# Side chains at the interface of a minibinder and a carrier domain

The target is a carrier domain-containing protein from Micromonospora.

Target sequence: MADADSTLDQLVALLLRRQGNPVDSIGPDDQLLDLAVDSIDMAYLMSHFERQYDADFADEDFELSRYVTVGDLAKAIDARING

Starting minibinder: SESEEEEARQLEILREFILKFKAPYKALLESEDGEEGEAARAEFLKDFQKSLMILVRDMVKADASEEAMDERLEKIRELFEALMAQ

Structure prediction before any mutation:
Amino acid sequence: MADADSTLDQLVALLLRRQGNPVDSIGPDDQLLDLAVDSIDMAYLMSHFERQYDADFADEDFELSRYVTVGDLAKAIDARING
Amino acid sequence: SESEEEEARQLEILREFILKFKAPYKALLESEDGEEGEAARAEFLKDFQKSLMILVRDMVKADASEEAMDERLEKIRELFEALMAQ
Repeated sequence: MADADSTLDQLVALLLRRQGNPVDSIGPDDQLLDLAVDSIDMAYLMSHFERQYDADFADEDFELSRYVTVGDLAKAIDARING
Repeated sequence: SESEEEEARQLEILREFILKFKAPYKALLESEDGEEGEAARAEFLKDFQKSLMILVRDMVKADASEEAMDERLEKIRELFEALMAQ
């Protein structure tokens, strides 16, 4: 069973391995805009979790503007997976 | 393996999609100046990016190798930048 800490760890790992990643460490209070996350990044990140957990996220869940921080996004993903 | 053929097919679909929107976007750049023109162009890009998001989502669901996806995302970004710069 996934939990919020596991989801956050997976999300951080995905963000760190991004080609455009500007930093060498990421925490839950970091803002997605500061990490240069864009809509293509969001499409991949959210689709990764959909496939990993056989989930079916709503289209609105892919909207980057709904989230401010890495932690906000991790909580939203965890809620959908465990929902 | 057939994964390289499927990746090439998916990238060609993305290329055709981006090319379809290139001319309408360029026309918007040449239309109105000022805040209303900027808002129209921003709205067009927002809708275009949402459509591109849906295509990427479908690609990941169809053929998602995590090791290959980083390179695929790089190619998608390069194609997008190259097409929009012309």

All structures and outcomes here come from comparing computer predictions, and none is measured.

## The end of helix 2 and the adjoining loop

The first variant is R57P. Binder R57 forms salt bridges with target E50, D56 and D59, hydrogen-bonds to the F57 backbone and rests against F62. With R57P, predicted binding comes out about equal to that of the starting design, which remains the parent sequence. Proline makes no lasting contact, but the binder also docks differently, so this says little about the arginine's worth.

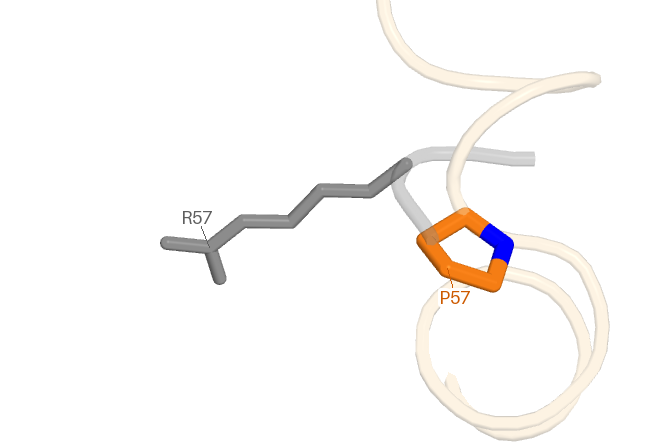
R57P, with the old binder overlaid on the new pose, the old side chain gray and the new one orange; target residues, blue elsewhere, are too distant to appear. Dashes in these pictures mark polar contacts in a single prediction; some don't hold up in repeat predictions, and the text doesn't count them.

A64Y enlarges a loop alanine that only grazes target R51. In this binder, the replacement leaves predicted binding essentially unaltered. The tyrosine finds no steady partner, which may explain why, although binder F80 now meets target I40.

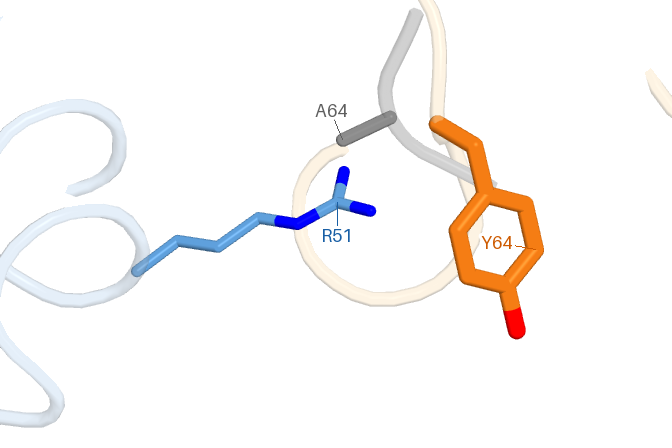
A64Y near target R51, with the old binder overlaid on the new pose.

Next door, D63A removes an aspartate that also just brushes target R51. When it is applied, modelled binding strengthens greatly, and this variant becomes the parent sequence. The A63 backbone hydrogen-bonds to R51, taking over from binder V60, which also leaves target S47. Binder V56, K61 and M69 gain contacts with target I40, E50 and S47, respectively. A small, neutral residue may let the loop settle closer.

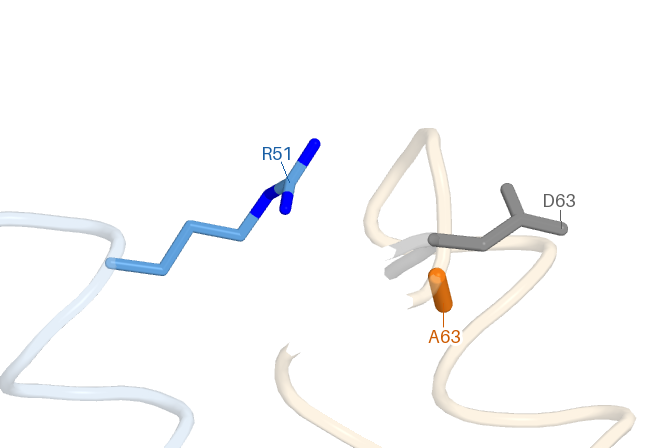
D63A beside target R51.

## Around target S39, I40 and Y44

The next variant combines Q49M and R77E. Binder Q49 lightly touches target S39, while R77 forms salt bridges with target D38 and D41 and leans on I40. With both replacements in place, the binder is predicted to bind far worse. M49 lies against S39, and E77 pairs with target R18 but sits near the negatively charged D41. Charge reversal is the likely culprit, though neither replacement is tested alone.

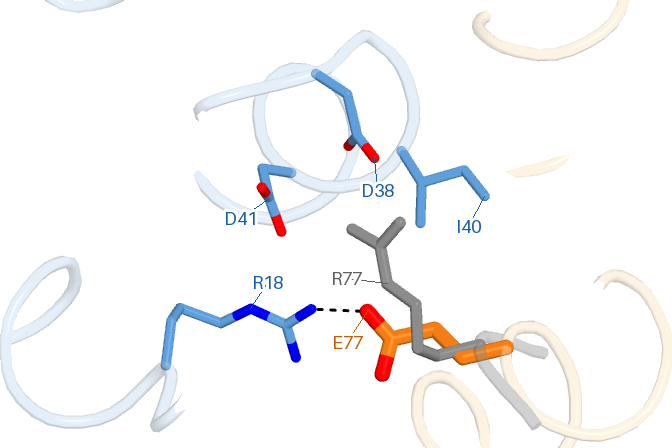
R77E among target R18, D38, I40 and D41.

L73T changes a helix 3 leucine that lies against target Y44. Carrying it, the binder is expected to bind much like the parent sequence. Threonine still reaches Y44. Binder D70 gains contact with that tyrosine as M69 loses it, and binder L52 leaves target I40, so the shifts may roughly cancel.

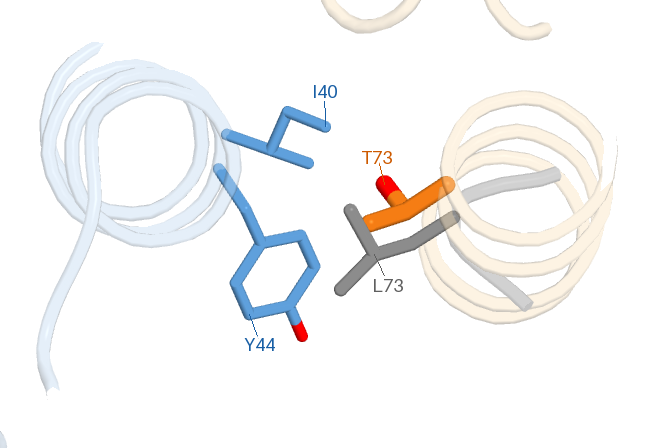
L73T with target I40 and Y44.

V60L lengthens a helix 2 valine that scarcely reaches target A43 and S47. Predicted binding goes up, and the replacement joins the parent sequence. Leucine sits against target Y44 and S47, apparently filling space that valine cannot. Binder D70 also meets Y44, although binder K61 loses its hold on target E50 and binder A64 its backbone hydrogen bond to target R51.

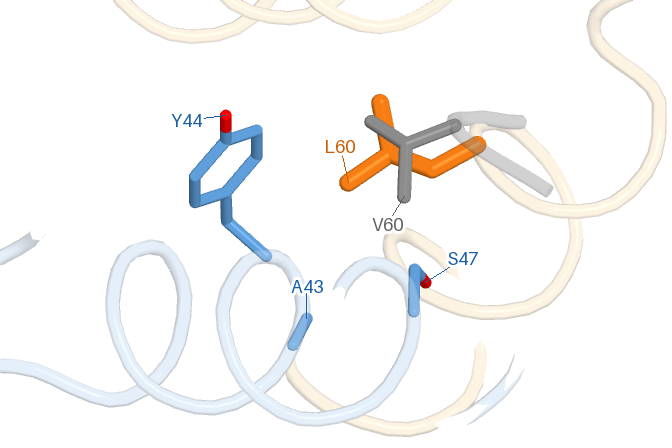
V60L with target A43, Y44 and S47.

L52F puts an aromatic ring where a helix 2 leucine rests on target I40. With L52F, computed binding comes out weaker than for the parent sequence. Phenylalanine touches target S39 and I40, but binder V56 loses I40, suggesting that the ring crowds out its neighbour.

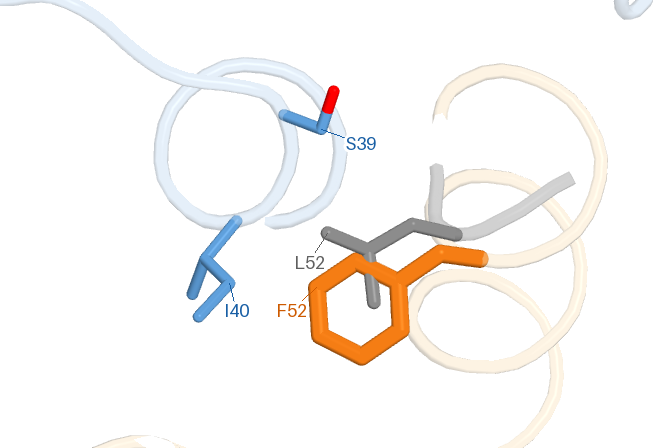
L52F beside target S39 and I40.

L73T returns, now alongside L60, again replacing a leucine that contacts target Y44. In this binder, it makes little difference to predicted binding. Threonine keeps the Y44 contact, which may be all this position needs, while binder V56 slips off target I40.

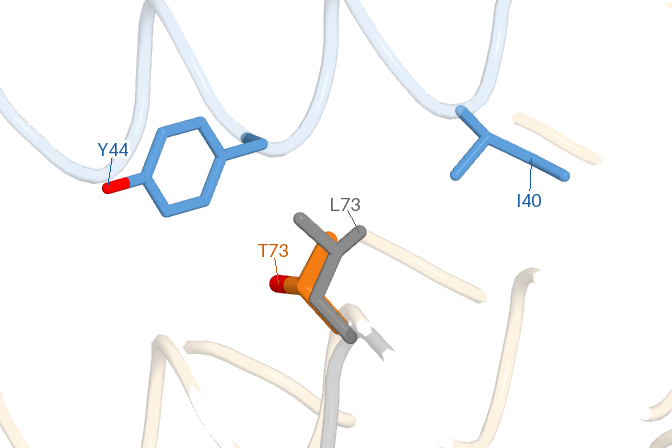
L73T in the L60 background, with target I40 and Y44.

## Along helix 2

K46R replaces a lysine in glancing contact with target E63. When it is applied, modelled binding stays about the same. Arginine finds no stable partner, so the position probably lies at the fringe of the interface.

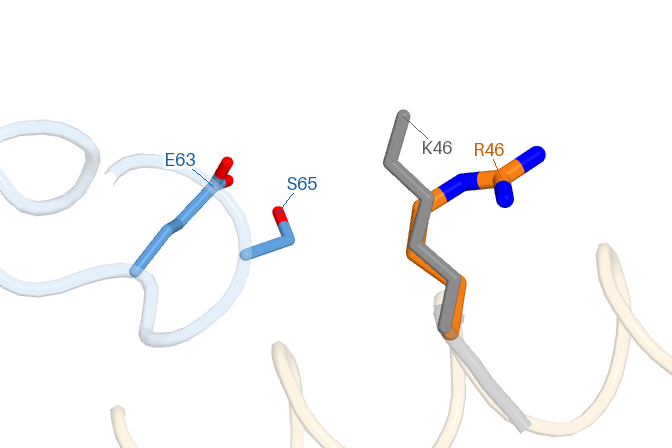
K46R near target E63 and S65.

R57Q revisits the arginine that bridges to target E50, D56 and D59, bonds to the F57 backbone and here touches M46. With glutamine in place, the binder is predicted to bind about equally well. Q57 hydrogen-bonds to E50 and contacts target A43 and M46, while the binder's L60 backbone bonds to target R51. These contacts may offset the lost salt bridges.

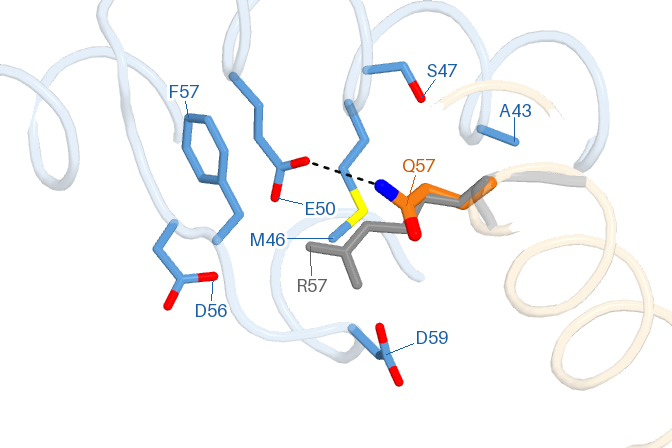
R57Q among target A43, M46, E50, D56, F57 and D59.

L52Y swaps the leucine on target I40 for tyrosine. Carrying it, the design is predicted to be a far weaker binder than the parent sequence. Tyrosine keeps I40, but binder V56 again loses it. That loss also occurs in harmless variants, so it cannot be the whole explanation. Ring bulk and an awkwardly placed hydroxyl may both contribute.

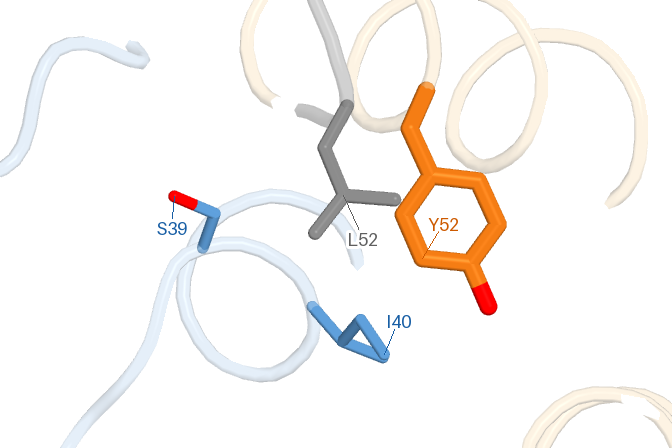
L52Y beside target S39 and I40.

P24E and M53A come together. Binder P24, in helix 1, has no consistent target contact, whereas M53 lies against target M42, A43 and F62. Predicted binding rises, and both enter the parent sequence. E24 stays off the target, A53 touches target S39, and binder K50 reaches target E63. Alanine might allow a closer approach, or removing proline might steady helix 1, but their contributions cannot be separated.

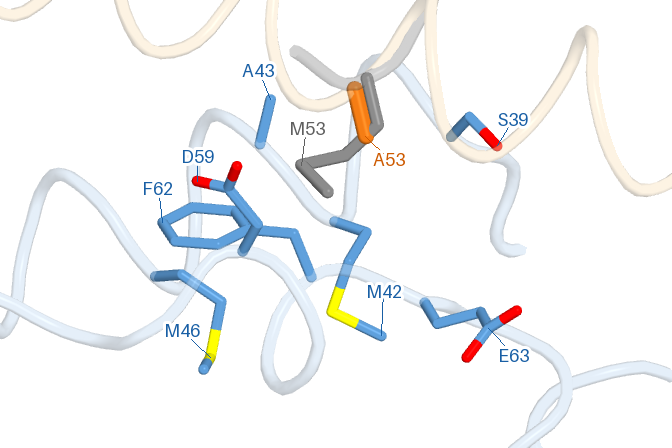
M53A with target S39, M42, A43, F62 and E63.

K61R replaces a lysine that forms a salt bridge with target D56. With K61R, predicted binding comes out level with the parent sequence. R61 pairs with both D56 and target E50, but binder R57 gives up E50. Among other small shifts, this looks more like a handover than a gain.

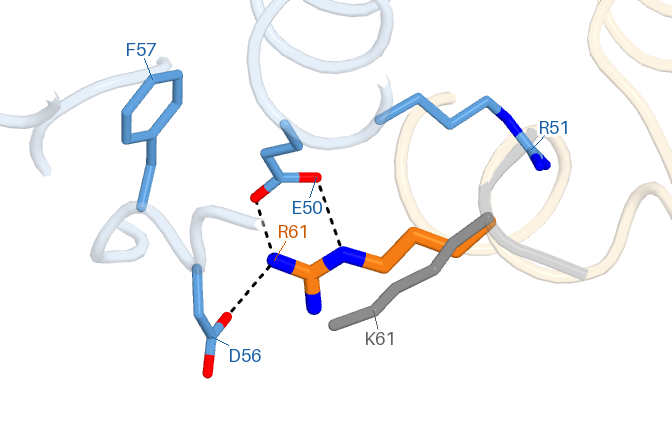
K61R among target E50, R51, D56 and F57.

## Facing target Y44, S47 and H48

L73A trims the leucine resting on target Y44. In this binder, it does not appreciably alter predicted binding. Even alanine touches Y44, although binder A53 and V56 lose target S39 and I40, respectively. A large side chain seems unnecessary here.

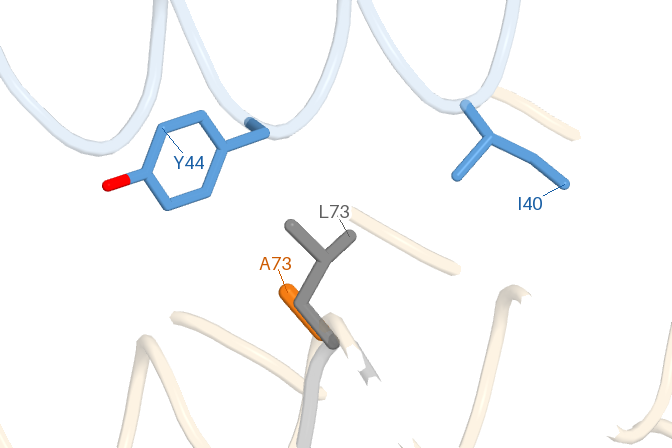
L73A with target I40 and Y44.

M69Y replaces a helix 3 methionine nestled against target Y44, S47 and H48. When it is applied, binding is expected to weaken. Tyrosine hydrogen-bonds to S47 and the backbones of Y44 and H48, and touches Y44 and R51. However, binder L60 leaves S47, and binder E66 and D70 lose their hydrogen bonds to target H48 and Y44. The rigid ring may disrupt more than it adds.

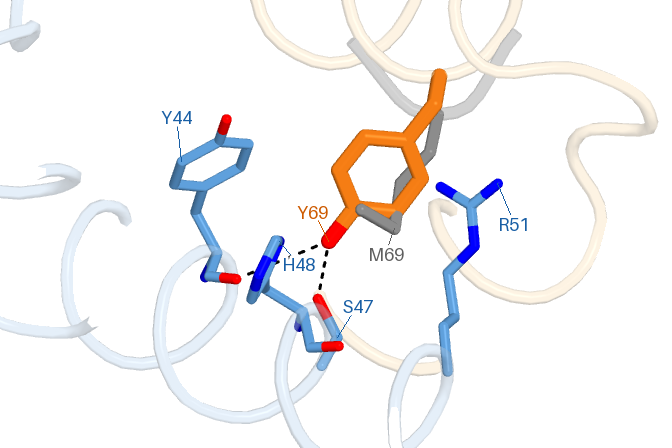
M69Y among target Y44, S47, H48 and R51.

L60R introduces a charge where leucine meets target Y44 and S47. With it in place, the binder is predicted to bind far worse. Arginine still touches Y44 and hydrogen-bonds to S47, but binder A63, E66 and M69 lose their contacts with target R51, H48 and Y44, respectively. Despite new contacts earlier in helix 2, a long, charged side chain probably fits this spot poorly.

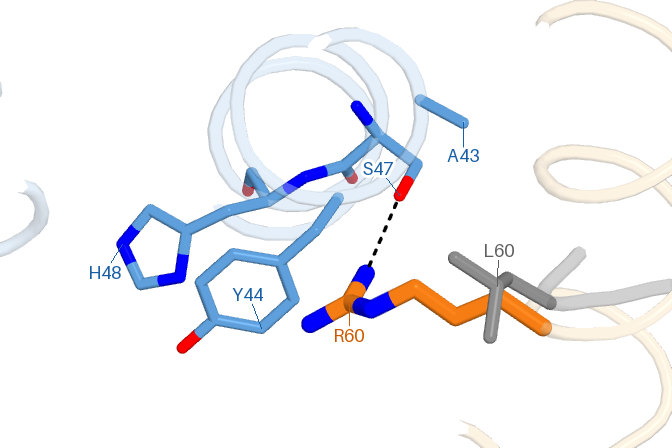
L60R with target A43, Y44, S47 and H48.

## The whole interface

The best design carries P24E, M53A, V60L and D63A. It is predicted to bind far better than the starting design, and its interface is modelled with confidence.

Final sequence: SESEEEEARQLEILREFILKFKAEYKALLESEDGEEGEAARAEFLKDFQKSLAILVRDMLKAAASEEAMDERLEKIRELFEALMAQ

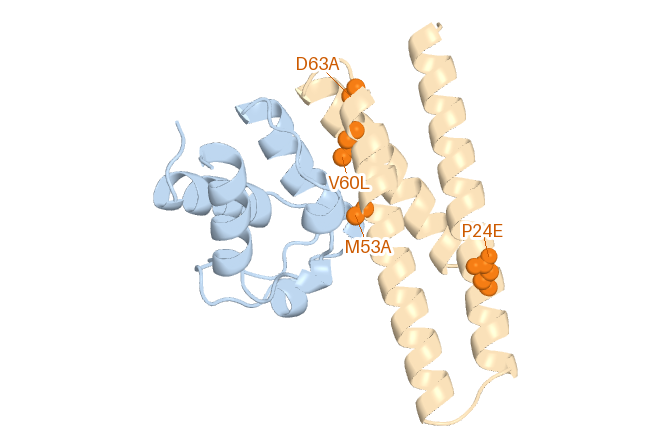
The final complex, with the target pale blue, the binder pale orange and side chains that differ from the start as orange spheres.

The predictions favor nonpolar coverage of target I40, by binder L52, V56, I76 and F80, and of target Y44 and S47, by binder L60 and M69. Shape appears to matter: leucine beats valine and arginine at binder position 60, leucine beats both rings tried at 52, and methionine beats tyrosine at 69. Alanine is favored over aspartate at 63, where the backbone bonds to target R51, and A53 is favored in combination with E24.

Among the charges, the predictions support keeping binder R77 beside target D38 and D41, though that evidence comes from a paired replacement. Binder positions 46, 57, 61, 64 and 73 tolerate the replacements tried without benefiting. The choices to avoid are aromatic bulk at 52 or 69, arginine at 60 and, probably, a negative charge at 77.